# Substitutions in a minibinder against an ArnR1-like winged helix-turn-helix protein

The target is an ArnR1-like winged helix-turn-helix domain-containing protein from candidate division MSBL1.

Target sequence: MKLSNQMKKILLALKDEKEENDKVVSGLNVETIATKIEGESVLYRPSWSNKDQLKNKKSVSYRRSLKRLCEEGLVNESTDYVTNRYSLSPKGGEKAEELRTEIQNYVNEWNRFL

Starting binder sequence: SSIEELVEMAKNAVKEIKELYKKEGENIDPDKVKEILEKNGFEARVLEEDDVLYVPARIEEDGEVVADLFIEIDKKEGDIFTIFAIKN

Folding the sequences together gives this model.
């Protein structure tokens, strides 16, 4: 199966979180994952106060990418709590490391032009 | 209500909504989703955009929100995503 760019970014974001936070084993919710990738909060939850609350096609896109990553065995979904949380499987960790190495090699190849 | 009671209310509501989706699929009735949440102690709204139901729900006690439950139902793919937070 070919990974989309968003799926690759999700794997890398989950790997970064795992390395930065050894104590958190339950995983990240979709809002946190999307925020890490986009650099700002992009998933909007409706509020009680009003009119134009919703609509973030990125929310659907991230959730569908997470579903596909789970189906491929690269990401595990936790259902121990009410909140859906996602973490790397061992296979997903290996793939994320492979992706990180590929990016590092690409940067090294092009660095002389920057 | 105790933290344990709030968690149990949220778990039951989400379970019943998942069961409703298994029966109705893409035709899941937003009014029934709201009724399930109300039966489980939540005040809820259901909003729809692009075949996704967005369901903010909350429990208030003495004019204060004590718990928020946010549910998103992707009617086409059948995925249900939740975030639950208890207020201090």
């Amino acid at each position: 199966m070919k990974l989309s760019n968003q799926m690759k970014k999700i794997l890398l974001a989950l790997k970064d979180e795992k390395e930065e936070n050894d104590k958190v084993v339950s995983g990240l919710n979709v809002e946190t994952i999307a925020t890490k990738i986009e650099g700002e909060s992009v998933l909007y939850r409706p509020s009680w106060s009003n009119k134009d609350q919703l609509k973030n096609k990125k929310s659907v896109s991230y959730r569908r990418s997470l579903k596909r990553l789970c189906e491929e065995g690269l990401v595990n979904e936790s259902t121990d709590y009410v909140t859906n949380r996602y973490s790397l499987s061992p296979k997903g960790g290996e793939k994320a490391e492979e992706l990180r190495t590929e990016i590092q090699n690409y940067v090294n190849e092009w660095n002389r032009f920057l | 209500s105790s933290i344990e009671e709030l968690v149990e209310m949220a778990k039951n509501a989400v379970k019943e909504i998942k069961e409703l989706y298994k029966k109705e699929g893409e035709n899941i009735d937003p009014d029934k989703v709201k009724e399930i949440l109300e039966k489980n102690g939540f005040e809820a709204r259901v909003l729809e955009e692009d075949d996704v139901l967005y369901v903010p729900a909350r429990i208030e006690e003495d004019g204060e929100v004590v718990a928020d439950l946010f549910i998103e139902i992707d009617k086409k793919e059948g995925d249900i995503f939740t975030i639950f937070a208890i207020k201090n």

All structures and binding outcomes here are computed, and none has been checked by experiment.

## Trial 1: E43F, D50Q and P56F

Predicted affinity for the target after E43F, D50Q and P56F is essentially unchanged. In the binder's first two strands, F43 lies against target W48 and F56 against target P46, as their predecessors do. Loop residue 50 gives up a marginal contact with target K57. The aromatic rings find no new partners, and the starting design remains the baseline.

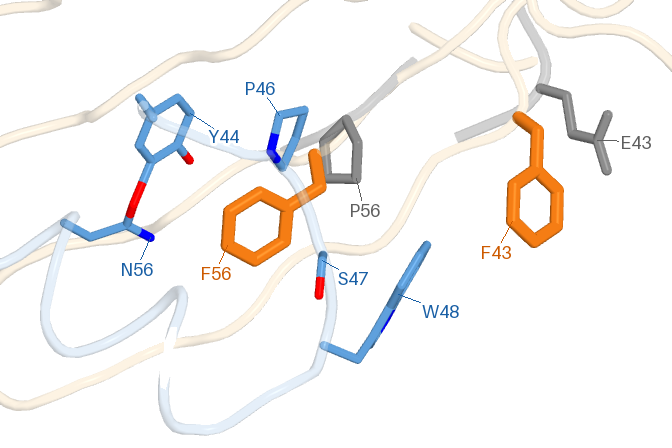
P56F and E43F near target P46 and W48, with old side chains gray, new ones orange and target residues blue. Dashes in these pictures mark polar contacts in a single prediction; only those that persist from model to model count as bonds in the text.

## Trial 2: V7A, Y54W and E77A

With V7A, Y54W and E77A, the binder is predicted to grip the target about the same. Helix residue A7 meets target Y81, and W54 exchanges target P46 and L54 for V60. Binder A77 loses the salt bridge to target K67 but keeps its backbone hydrogen bond. Gains and losses may cancel, and the baseline stands.

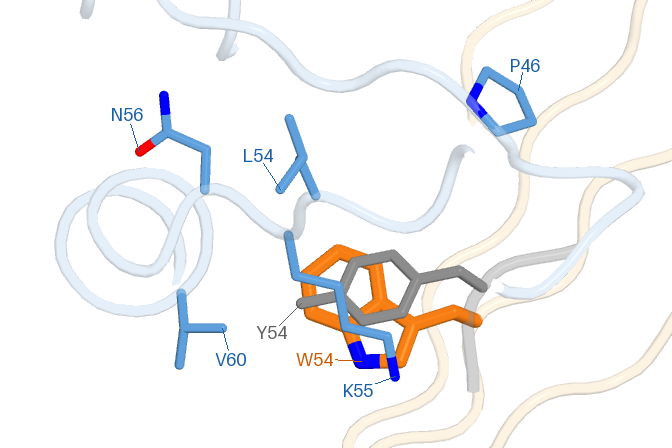
Y54W with target P46, L54 and V60.

## Trial 3: R45K and D79T

R45K and D79T leave the binder sticking about as before in the prediction, although its placement is uncertain. In the baseline, binder R45 rests on target W48 and D79 forms a salt bridge with target K67. What the replacements touch cannot be said reliably, so this is weak evidence of tolerance. Neither is kept.

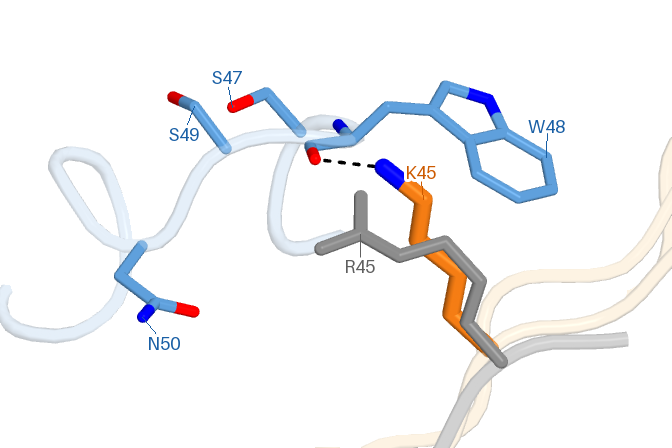
R45K beside target S47 and W48.

## Trial 4: P56D and F70Y

Predicted affinity after P56D and F70Y is greatly improved. Where proline touches target P46, D56 forms a salt bridge with target R45. On the neighboring strand, Y70 keeps the contact with that arginine and also reaches target L43. Elsewhere, binder Y54 gains target V60 and D74 pairs with target R63. An acid and an aromatic ring plausibly suit arginine's charged tip and long stem, though their contributions are not separated. Both enter the baseline.

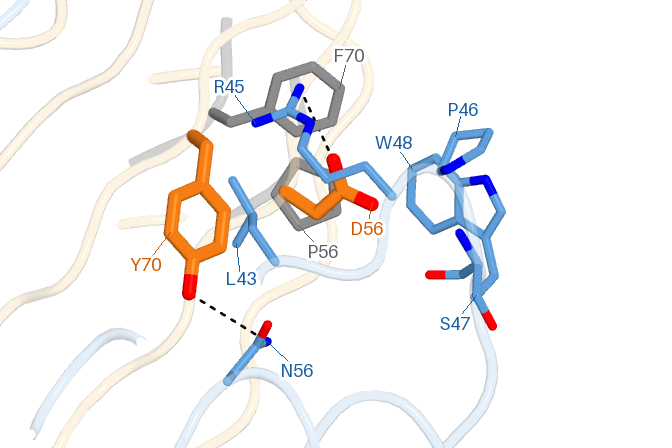
P56D and F70Y with target L43, R45 and P46.

## Trial 5: K11E and F81E

With K11E and F81E, the binder is predicted to grip better. Helix position 11 only grazes target V82 either way. On the fourth strand, E81 retains phenylalanine's contacts with target R63 and Y86, adds V30 and N84, and hydrogen-bonds to Y86. This polar fit may outweigh the nearby like charge of target E77 and binder Y54's lost contact with target N56. Both substitutions are carried forward.

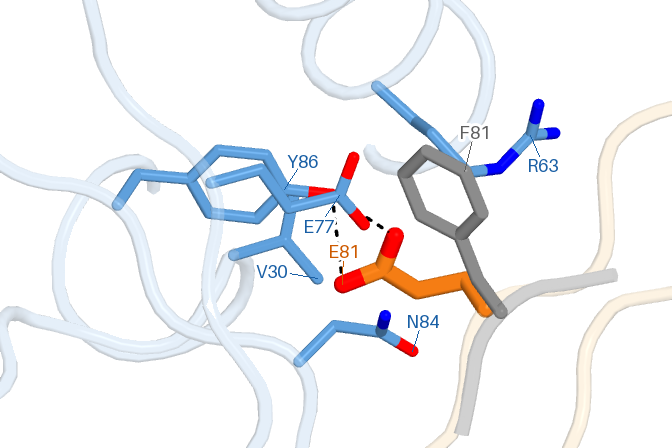
F81E among target V30, R63, E77, N84 and Y86.

## Trial 6: R45L, Y54D and E77M

Put simply, R45L, Y54D and E77M make the binder stick less tightly in the model. L45 still touches target W48 but cannot make arginine's hydrogen bond to the target S47 backbone. D54 trades packing on target Y44 and V60 for a salt bridge with K55, while M77 lets go of target R64 and K67. The new charge pair apparently cannot offset these losses, and the baseline is retained.

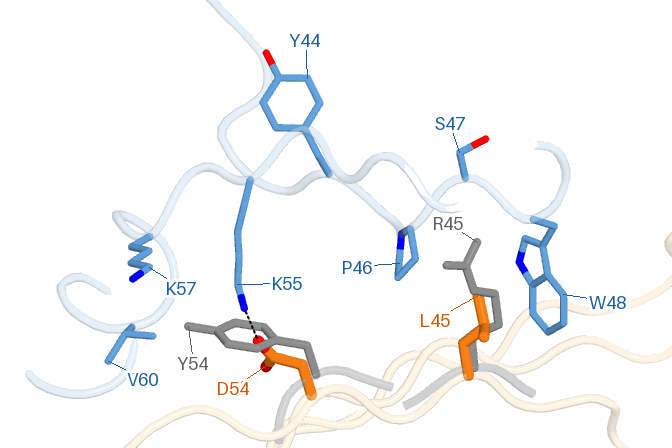
R45L and Y54D with target Y44, S47, W48, K55 and V60.

## Trial 7: R58M, Y70M and D74N

Predicted affinity after R58M, Y70M and D74N is reduced. M58 preserves the contact with target W48. M70 stays on target R45 but loses L43 and the hydrogen bond to the Y44 backbone. Neutral N74 forfeits the salt bridges to target R63 and R64, although binder E77 now pairs with R64. Positions 70 and 74 are the likelier causes, and the set is dropped.

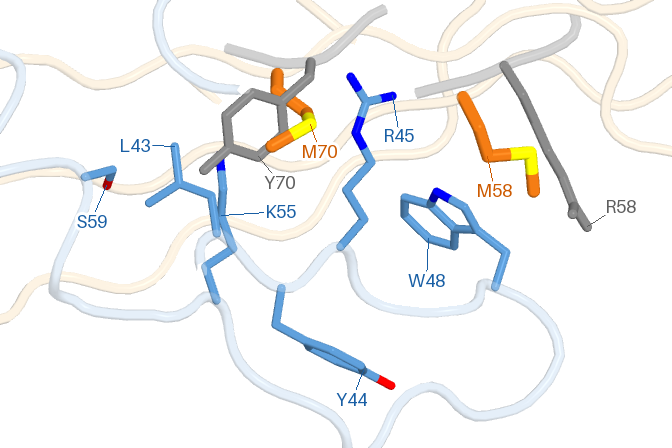
Y70M and R58M with target L43, Y44, R45 and W48.

## Trial 8: E49D, Y70W and E81D

With E49D, Y70W and E81D, the modelled grip is about the same. The shorter acids keep their polar partners, D49 with target K57 and D81 with target Y86, while shedding some packing. W70 remains on target R45, gaining L54 but losing L43 and Y44. Tyrosine's hydrogen bond therefore seems dispensable when a larger ring takes its place. The baseline is unchanged.

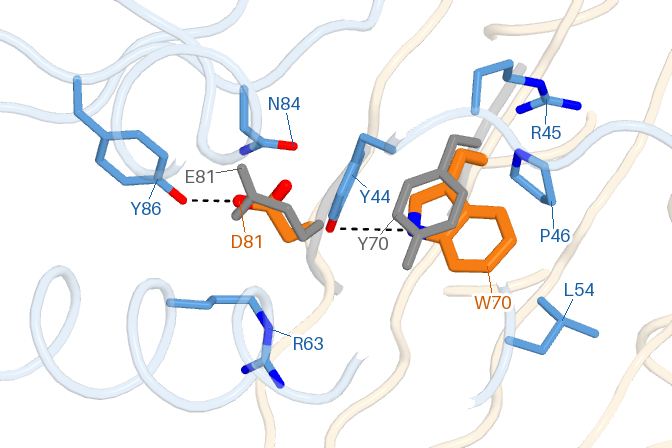
E81D and Y70W with target R45, L54, R63, N84 and Y86.

## Trial 9: V7K, D56K and T82F

V7K, D56K and T82F are predicted to make the binder stick far less tightly. No reliable bound arrangement emerges, so only the old contacts can guide interpretation. Binder V7 packs on target Y81, D56 pairs with target R45 and hydrogen-bonds to W48, and T82 hydrogen-bonds to target V82 and N84. Lysine at 56 could repel the arginine, and phenylalanine lacks threonine's hydroxyl. None is adopted.

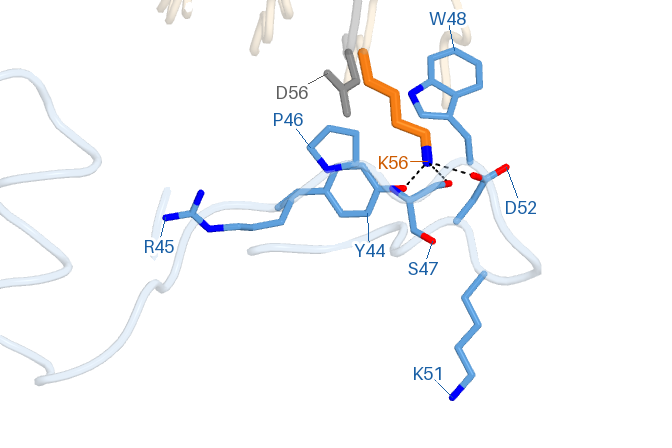
D56K near target R45, P46 and W48.

## Trial 10: A10L and E49A

Predicted affinity after A10L and E49A is sharply reduced, and the binder's position becomes uncertain. In the baseline, A10 sits against target V82, where leucine may be too bulky. E49A removes the acid that pairs with target K57. The trial cannot apportion the loss, and both are discarded.

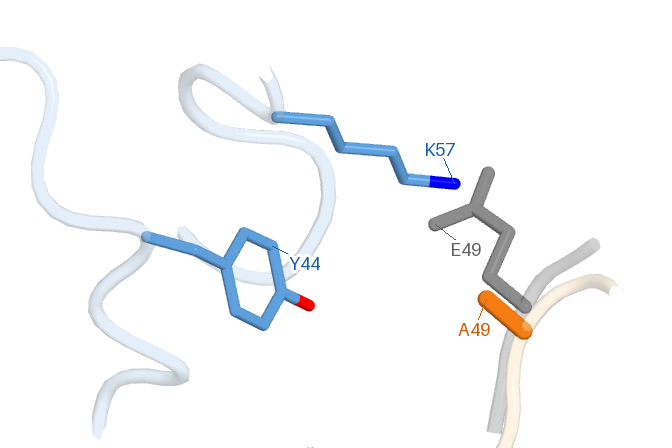
E49A with target Y44 and K57.

## Trial 11: E43D and R58S

With E43D and R58S, the binder is expected to grip about the same. Both shorter side chains lose touch with target W48, while binder Y54 regains target N56. Packing on the tryptophan from these strand positions appears to contribute little. The baseline stays.

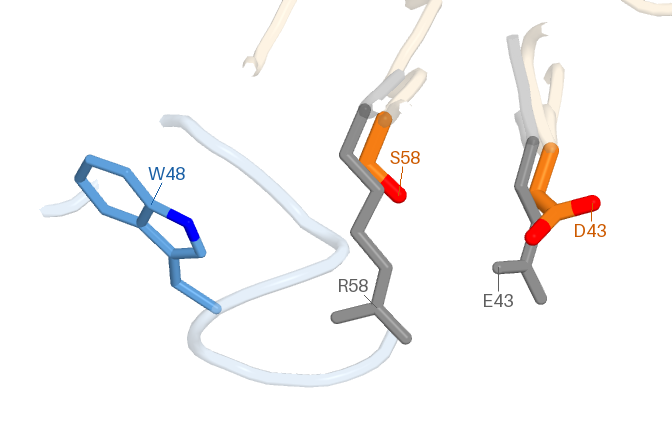
R58S and E43D around target W48.

## Trial 12: Y54L and E81R

Y54L and E81R make the binder stick much less tightly in the prediction. L54 leaves target Y44 and V60 for N56. R81 still hydrogen-bonds to target Y86 and gains a salt bridge with target E77, but it loses V30 and brings positive charge close to target R63. That repulsion, the lost aromatic packing, or both may be responsible. Neither substitution is kept.

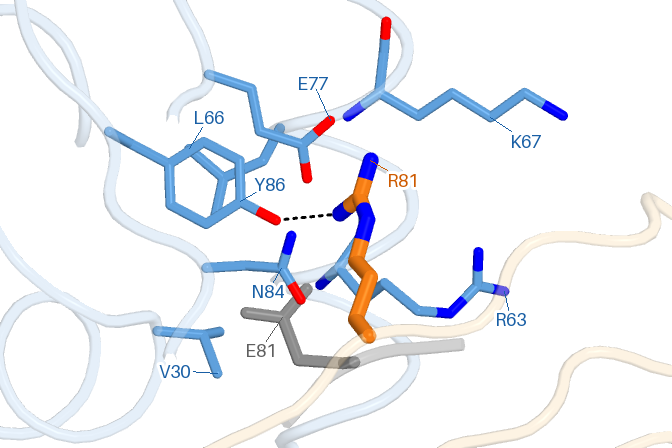
E81R among target V30, R63, E77 and Y86.

## Trial 13: E49Q, D74N and I83R

Predicted affinity after E49Q, D74N and I83R is greatly reduced. The amides give up salt bridges, Q49 with target K57 and N74 with target R63 and R64. R83 pairs with target E31 but loses L43 and approaches the like-charged target R45. Despite some new contacts elsewhere, binder V52 and Y54 leave target V60, and Y70 leaves L43. The disturbance seems widespread, and the baseline is retained.

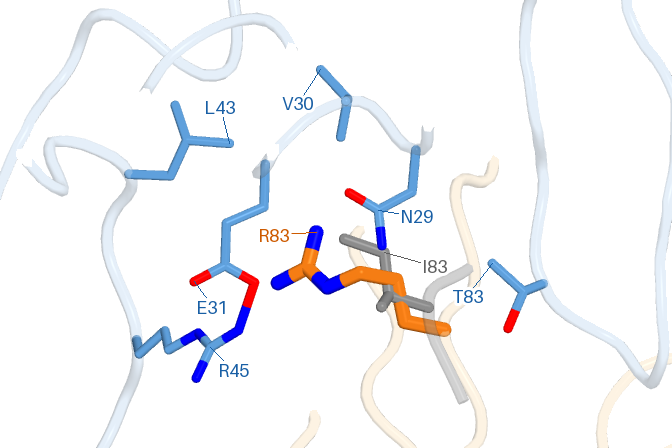
I83R with target N29, E31, L43 and R45.

## Trial 14: D56F and F84Y

With D56F and F84Y, the predicted grip is far worse, and the complex cannot be modelled with confidence. F56 removes the acid facing target R45, while Y84 adds a hydroxyl to a ring that packs on target V82. Phenylalanine at 56 is tolerated in trial 1, so the loss may reflect giving up aspartate's benefit, a poor fit for Y84, or both. The pair is dropped.

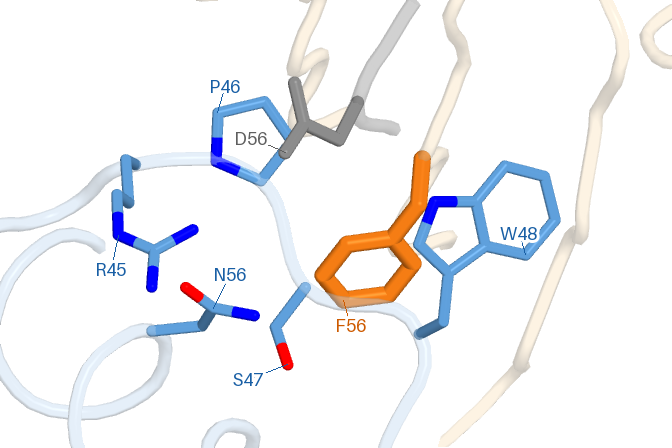
D56F near target R45, P46 and W48.

## Trial 15: R45A and E49Q

Put simply, R45A and E49Q leave the binder sticking much as before in the model. A45 loses the hydrogen bond to target S47 and the packing on W48, Q49 loses target K57, and binder Y54 picks up target P46. The lost interactions appear dispensable, which points toward the accompanying substitutions in trials 6, 10 and 13. The baseline stands.

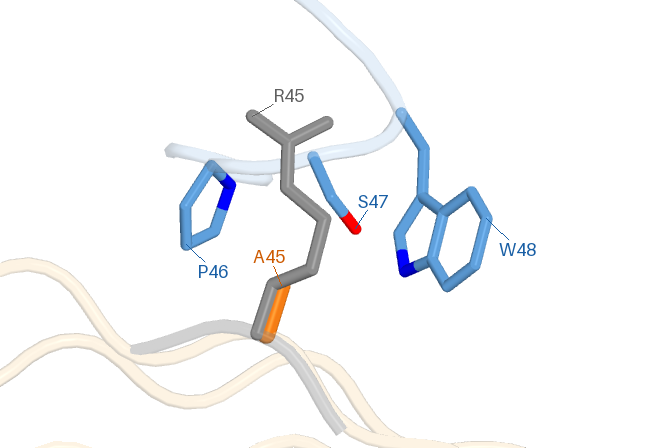
R45A beside target P46, S47 and W48.

## Trial 16: T82F and I83E

Predicted affinity after T82F and I83E is sharply reduced. F82 keeps its backbone pairing with target N84 but loses threonine's side-chain hydrogen bonds to V82 and N84. E83 replaces packing on target N29 and L43 with a like charge near E31, and binder A10 leaves target V82. Backbone pairing alone seems insufficient at this strand edge. Neither substitution is carried forward.

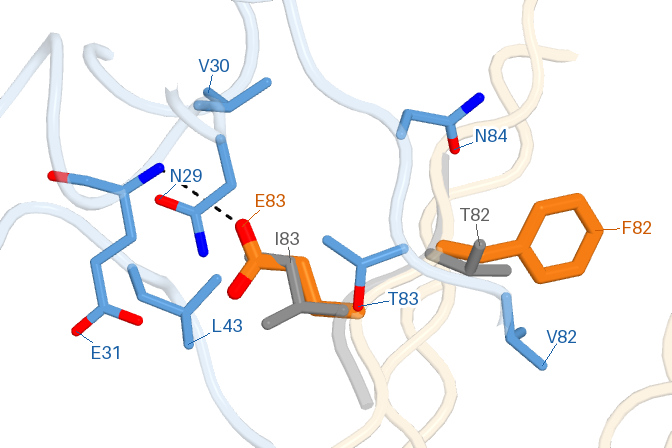
I83E and T82F with target N29, E31, L43, V82 and N84.

## Trial 17: E49D, Y54F and I80V

With E49D, Y54F and I80V, the binder is predicted to grip better. D49 keeps the salt bridge to target K57, F54 stays on target V60 while losing Y44, and V80 only brushes target N84, as isoleucine does. These contacts do not explain the gain. All three join the baseline.

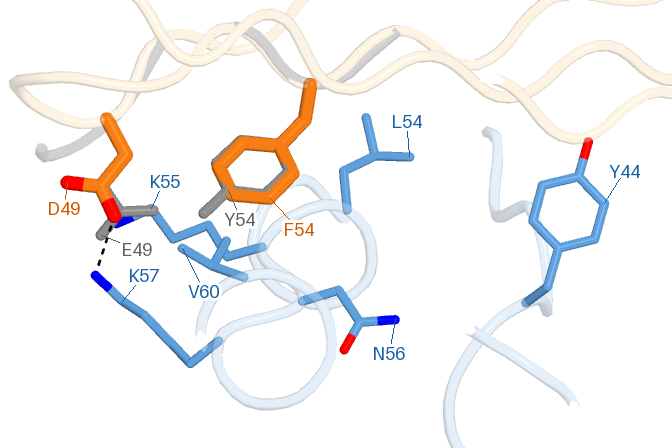
Y54F and E49D with target Y44, K57 and V60.

## Final design and what the predictions favor

The best design carries K11E, E49D, Y54F, P56D, F70Y, I80V and F81E. It is predicted to bind far better than the starting design, with a confidently modelled interface.

Final binder sequence: SSIEELVEMAENAVKEIKELYKKEGENIDPDKVKEILEKNGFEARVLEDDDVLFVDARIEEDGEVVADLYIEIDKKEGDVETIFAIKN

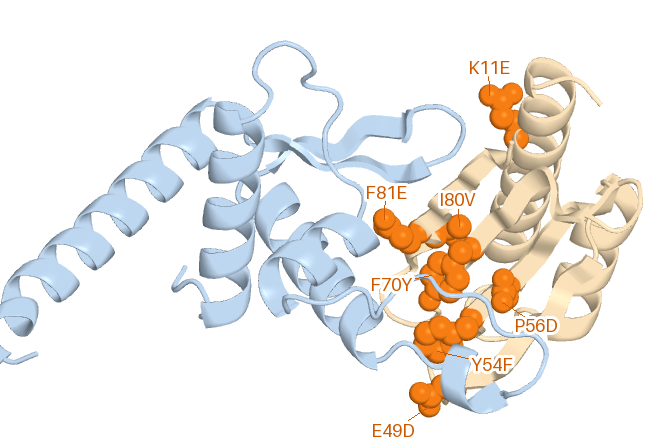
The whole final complex, with the target pale blue, the binder pale orange and side chains that differ from the start as orange spheres.

The predictions favor an acidic binder surface opposite the target's basic helix, with D51, E72, D74, E77 and D79 pairing with target R63, R64 and K67. They also favor a fourth strand that runs along target residues 82 to 84. There, an acid at binder position 81 hydrogen-bonds to target Y86, threonine at 82 adds hydrogen bonds to the backbone pairing, and isoleucine at 83 packs on target N29. Binder A10 and F84 cover target V82.

Aromatic rings are favored at binder position 54, on target V60, and at 70, beside the target loop around Y44. Aspartate at 56 accompanies the largest gain, although in the final model it packs on target P46 without the salt bridge to R45. Binder positions 43, 45, 49 and 58 appear permissive.

The predictions argue against positive charge at 56 or 81, either charge at 83, added bulk at 10 or 82, a neutral residue at 74, and non-aromatic residues at 54 or 70. Because every trial combines substitutions, these preferences are inferences rather than isolated effects.